Student: The target is a DUF4189 domain-containing protein from Gammaproteobacteria. Its site spans several strands, their neighbouring loops and a helix.

Target sequence: MLRAPLFTAGLLLIAQSAFAQTACPSGVAPGSPQCGPDSGTSRSEAPPRLTGEWIKTWGAIAGSAQRDEGWSTTGKFSEEDARQEVLGKCNASGATDCTVDMTYFNQCVAMAIPSAGVGKSSIYTGKDEKTAGARALESCERRQGASCKVTFTECTEPFFNTF

Starting minibinder: NLGFLNMILTLEGVKMTVAEAAERLKEKGREMYDEGKSLREIRAELERMISEGFKPVPPPPLEARHFLFDVVEDKIFELEEEEDELEEEEQQ

Tutor: Every structure and outcome here is predicted; none is measured.

Student: Imagine the starting binder with only E81W changed. How would its affinity compare?

Tutor: Lower, by prediction. Binder E81, on helix 3, rests against target R142, close to the like charge of target E138. The mutant cannot be placed with confidence, so contacts don't explain the loss.

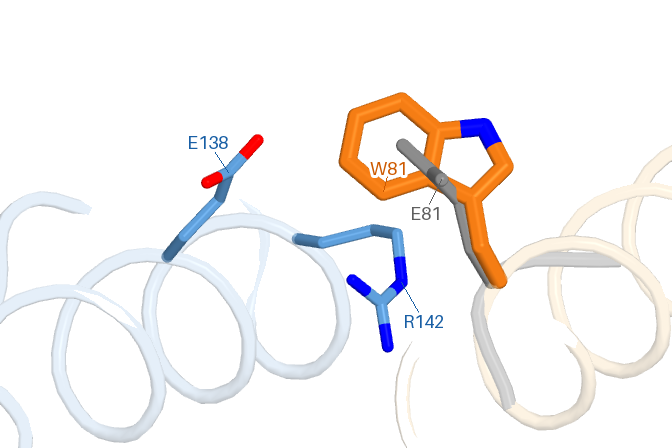
E81W beside target E138 and R142, with the old side chain gray, the new one orange and target residues blue. These views use one predicted model apiece and draw its polar contacts as dashes; a bond that most other predictions lack is treated as absent in the text.

Student: Is D74M a gain or a loss for binding?

Tutor: A predicted loss. D74, also on helix 3, forms a salt bridge with target R135. No reliable pose emerges for the mutant, but methionine has no charge to offer that arginine, which may be the cost.

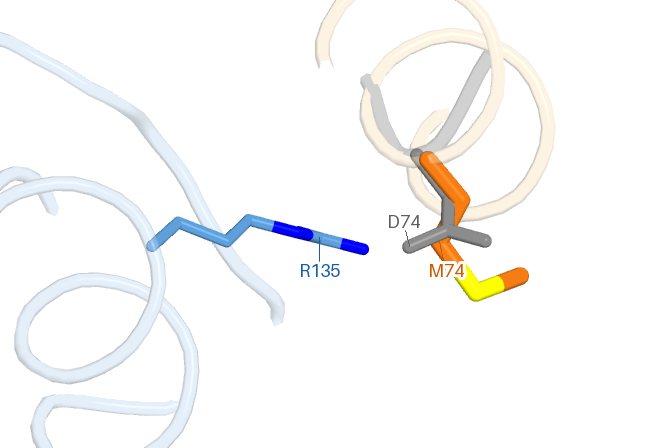
D74M laid onto the earlier design's pose, with target R135.

Student: What is the effect of E73R?

Tutor: Negative, as modelled. From helix 3, E73 lies against target Y124, T125 and R135 and hydrogen-bonds to T125, including its backbone. The mutant's placement is uncertain, but arginine would plausibly break those bonds and repel R135.

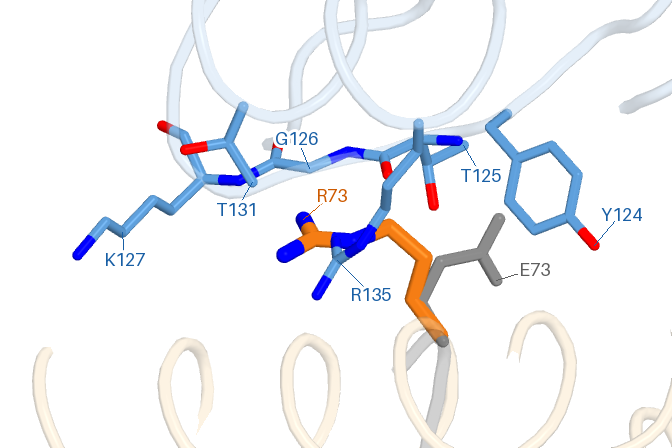
E73R laid onto the earlier design's pose, with target Y124, T125 and R135.

Student: Does R65Q improve binding?

Tutor: Yes, the predicted gain is large. R65, on helix 3, holds a positive charge near target K56. Neutral glutamine removes that likely repulsion and hydrogen-bonds to target N106. The binder also shifts: its R43 meets target M102, its S51 engages target K56 and F105, and its E81 is no longer close to target E138. This mutant becomes the running best.

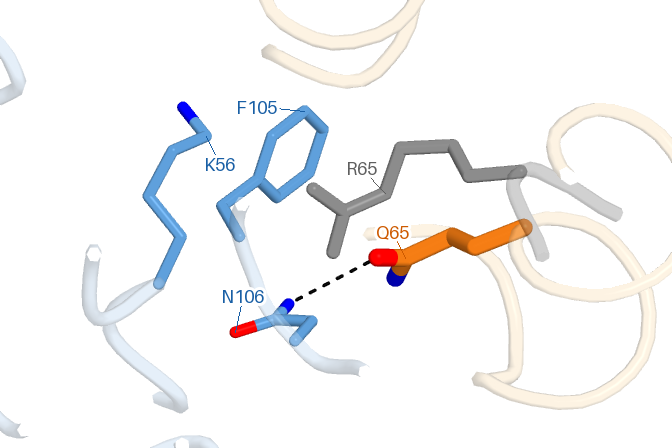
R65Q with target K56, F105 and N106.

Student: Sort E80W: stronger binder, weaker binder or no change?

Tutor: A far weaker binder, by prediction. E80, on helix 3, hydrogen-bonds to target Y124 and S139 and forms salt bridges with target R142 and R143. Tryptophan only leans on S139 and those arginines. In the altered pose, binder I76 leaves Y124 and binder D84 loses its bridge to R142. Bulk seems a poor substitute for this polar network.

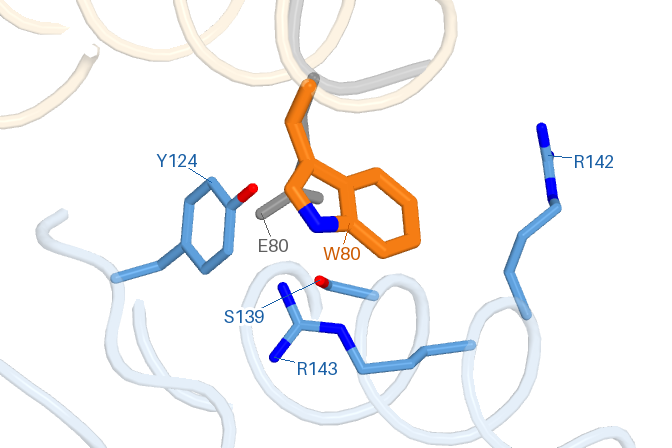
E80W with target Y124, S139, R142 and R143.

Student: How would you rate S51N?

Tutor: Most likely neutral, as computed. S51, on helix 2, hydrogen-bonds to target K56 and touches target W58 and F105. Asparagine keeps all this and adds a backbone hydrogen bond with K56, while a shift pairs binder E83 with target R143. The additions bring no clear benefit, so serine stays.

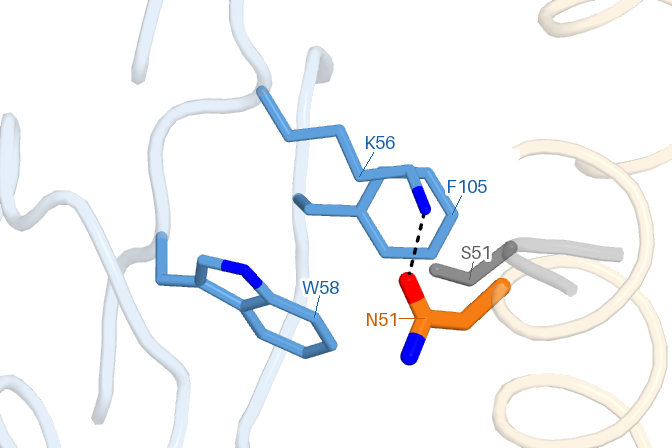
S51N with target K56, W58 and F105.

Student: Suppose a mutant differs from the running best only by L62P. How does its affinity compare?

Tutor: It is predicted to be much lower. L62, early in helix 3, sits against target N106 and P158. Proline gives these up and meets target W54 as the binder moves. Lost packing may be responsible, as may proline's constraint on the backbone.

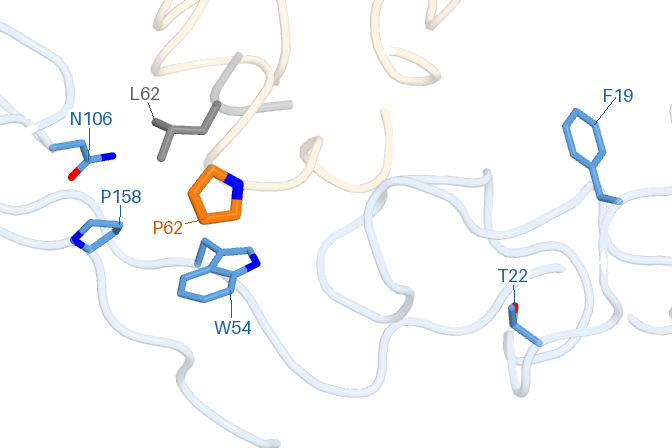
L62P with target residues including W54, N106 and P158.

Student: Is F77M a gain or a loss?

Tutor: Seemingly neither; the prediction is a wash. F77, on helix 3, covers target Y124, E138 and S139. In an adjusted pose, methionine covers target Y124, R135 and E138, suggesting that a flexible hydrophobic side chain can stand in for the ring. The running best keeps F77.

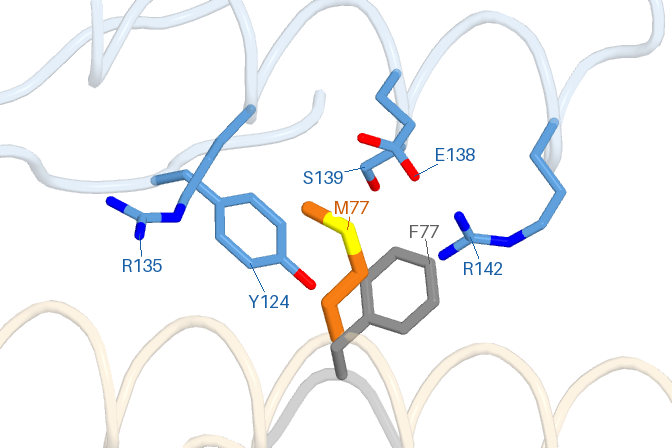
F77M with target Y124, R135, E138, S139 and R142.

Student: What does D84Y do to binding?

Tutor: Neutral, by prediction. D84, further along helix 3, forms salt bridges with target R142 and R143. Tyrosine trades them for packing against R143, and the binder resettles with its F77 against R142. Either the new packing compensates or those bridges contribute little. D84 stays.

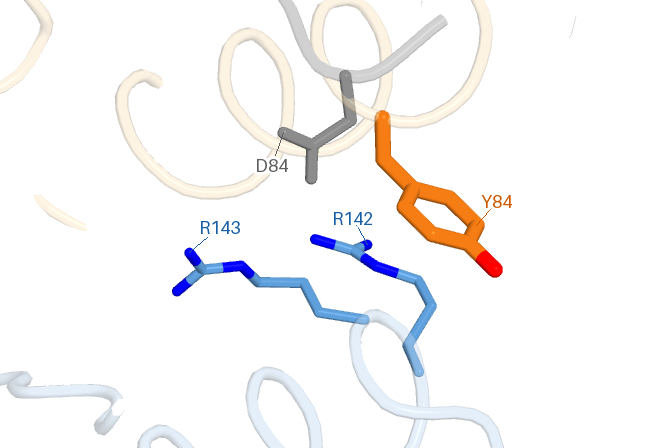
D84Y with target R142 and R143.

Student: Does E80N improve binding?

Tutor: No, it makes predicted binding worse. Asparagine hydrogen-bonds to target Y124, S139 and R143, but cannot form glutamate's salt bridges. The pose changes, and binder I76 again leaves Y124. Hydrogen bonding alone appears insufficient here; charge and reach probably matter too.

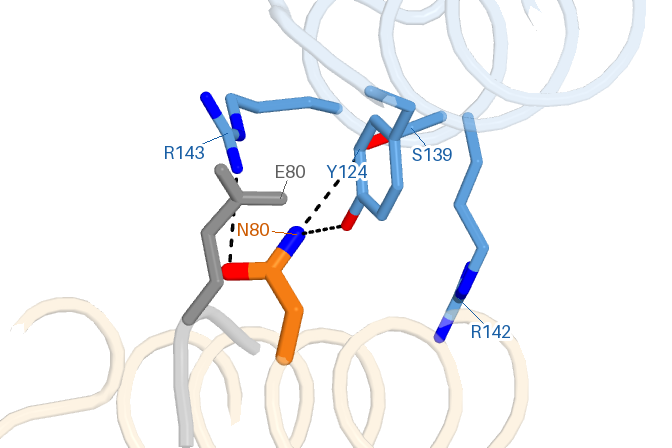
E80N with target Y124, S139, R142 and R143.

Student: Where does P58Y belong: stronger, weaker or no change?

Tutor: No change is expected. Position 58 lies in a binder loop, and neither proline nor tyrosine holds a steady contact with the target. The larger ring apparently finds nothing useful, and the mutation is not kept.

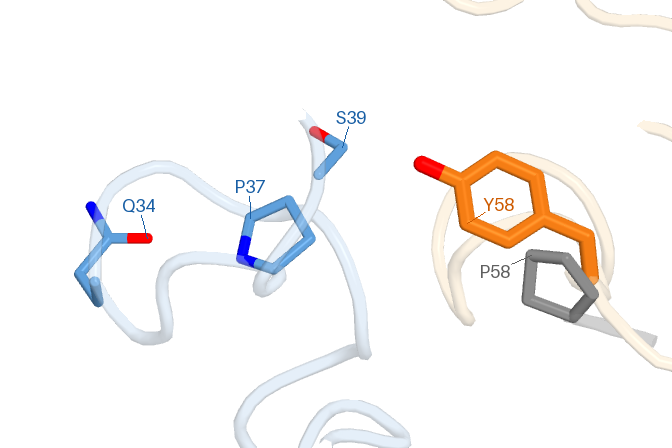
P58Y with target Q34, P37 and S39.

Student: Rate F69R as a modification.

Tutor: Most likely very harmful, as modelled. F69, on helix 3, lies across target F105, N106 and Q107. Arginine still touches F105 and Q107, and hydrogen-bonds to the backbone of F105 and N106. But the binder moves: its L62 leaves target N106 and P158, and its Q65 loses the bond to N106. New contacts from binder P58, P60 and F77 to target L50, W54 and R142, respectively, don't make up for it. The uncharged ring probably helps seat this end of the helix.

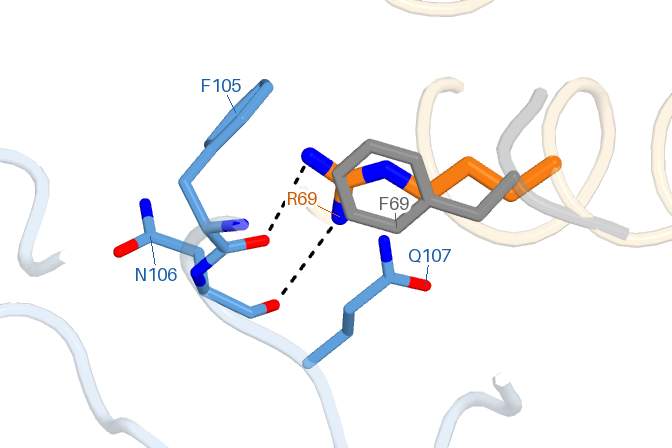
F69R with target F105, N106 and Q107.

Student: Picture the running best with just E80G. How does affinity compare?

Tutor: Far lower, by prediction. Glycine loses glutamate's hydrogen bonds and salt bridges and only grazes target R142. With the accompanying shift, binder I76 leaves target Y124 and binder E81 approaches the like charge of target E138. Glycine may also loosen the helix.

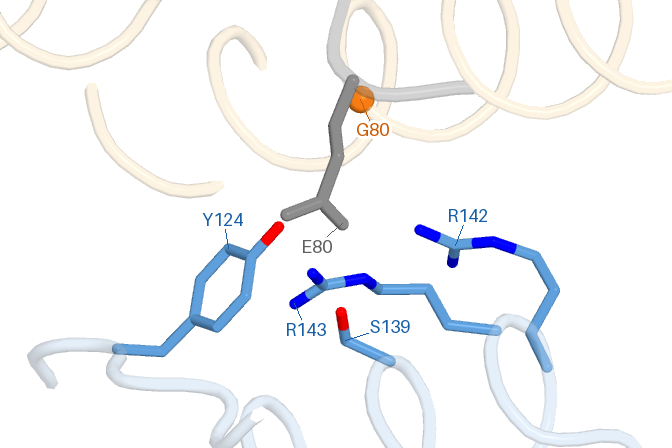
E80G with target Y124, S139, R142 and R143.

Student: Would you call P59N a gain or a loss?

Tutor: A predicted gain. In the binder loop, P59 only brushes target W54. Asparagine hydrogen-bonds to the backbone of target G52 and W54 and nestles against target E53 and W54, although binder L62 loses touch with target N106. An amide can both donate and accept hydrogen bonds, which probably suits this strand's available backbone. P59N joins R65Q in the running best.

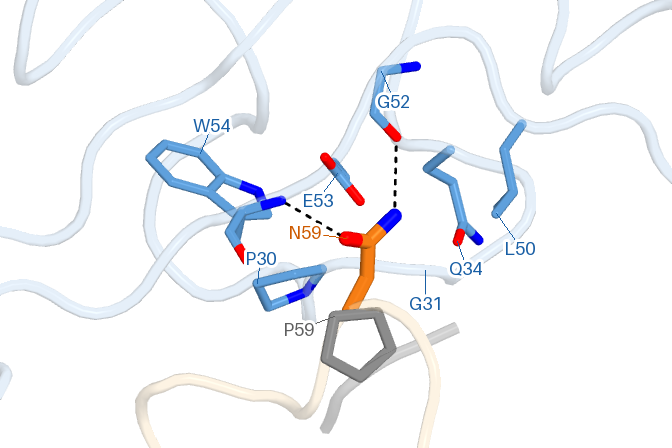
P59N with target residues including G52, E53 and W54.

Student: What is the effect of P58L?

Tutor: Neutral, as computed. Proline at this loop position scarcely reaches target L50, whereas leucine rests against it. That small hydrophobic contact seems to add little, so P58 stays.

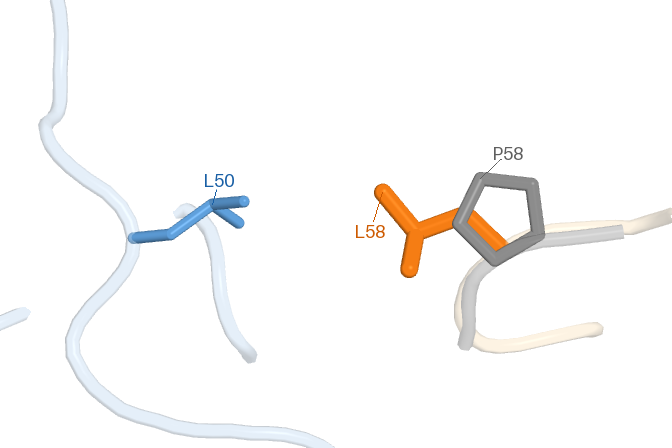
P58L with target L50.

Student: Which design is best overall?

Tutor: R65Q+P59N, which is predicted to bind far better than the start and has a confidently modelled interface.

Its sequence: NLGFLNMILTLEGVKMTVAEAAERLKEKGREMYDEGKSLREIRAELERMISEGFKPVPNPPLEAQHFLFDVVEDKIFELEEEEDELEEEEQQ

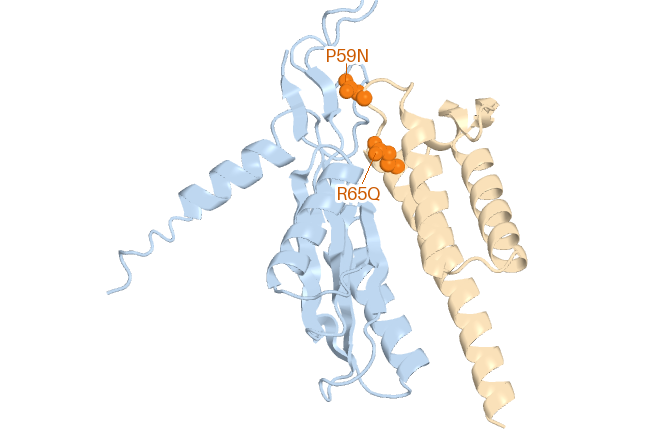
The whole final complex, with the target pale blue, the binder pale orange and the R65Q+P59N side chains as orange spheres.

Student: So what does this target want from a binder?

Tutor: The predictions favor an acidic face on helix 3 opposite target R135, R142 and R143. Binder E80 is especially sensitive, with tryptophan, asparagine and glycine all falling short. Binder E73 and D74 are also worth keeping for target T125 and R135, as is binder E81 over tryptophan, though the reasons are less certain.

Near target F105 and N106, the predictions favor hydrophobic packing from binder L62 and F69, with a neutral hydrogen-bonding glutamine at 65. Asparagine at binder 59 suits the backbone of target G52 and W54. Binder positions 51, 58, 77 and 84 tolerate the replacements tried without clear gain.

The things to avoid are positive charge at binder 65, 69 or 73, proline at 62, and giving up the glutamate at 80.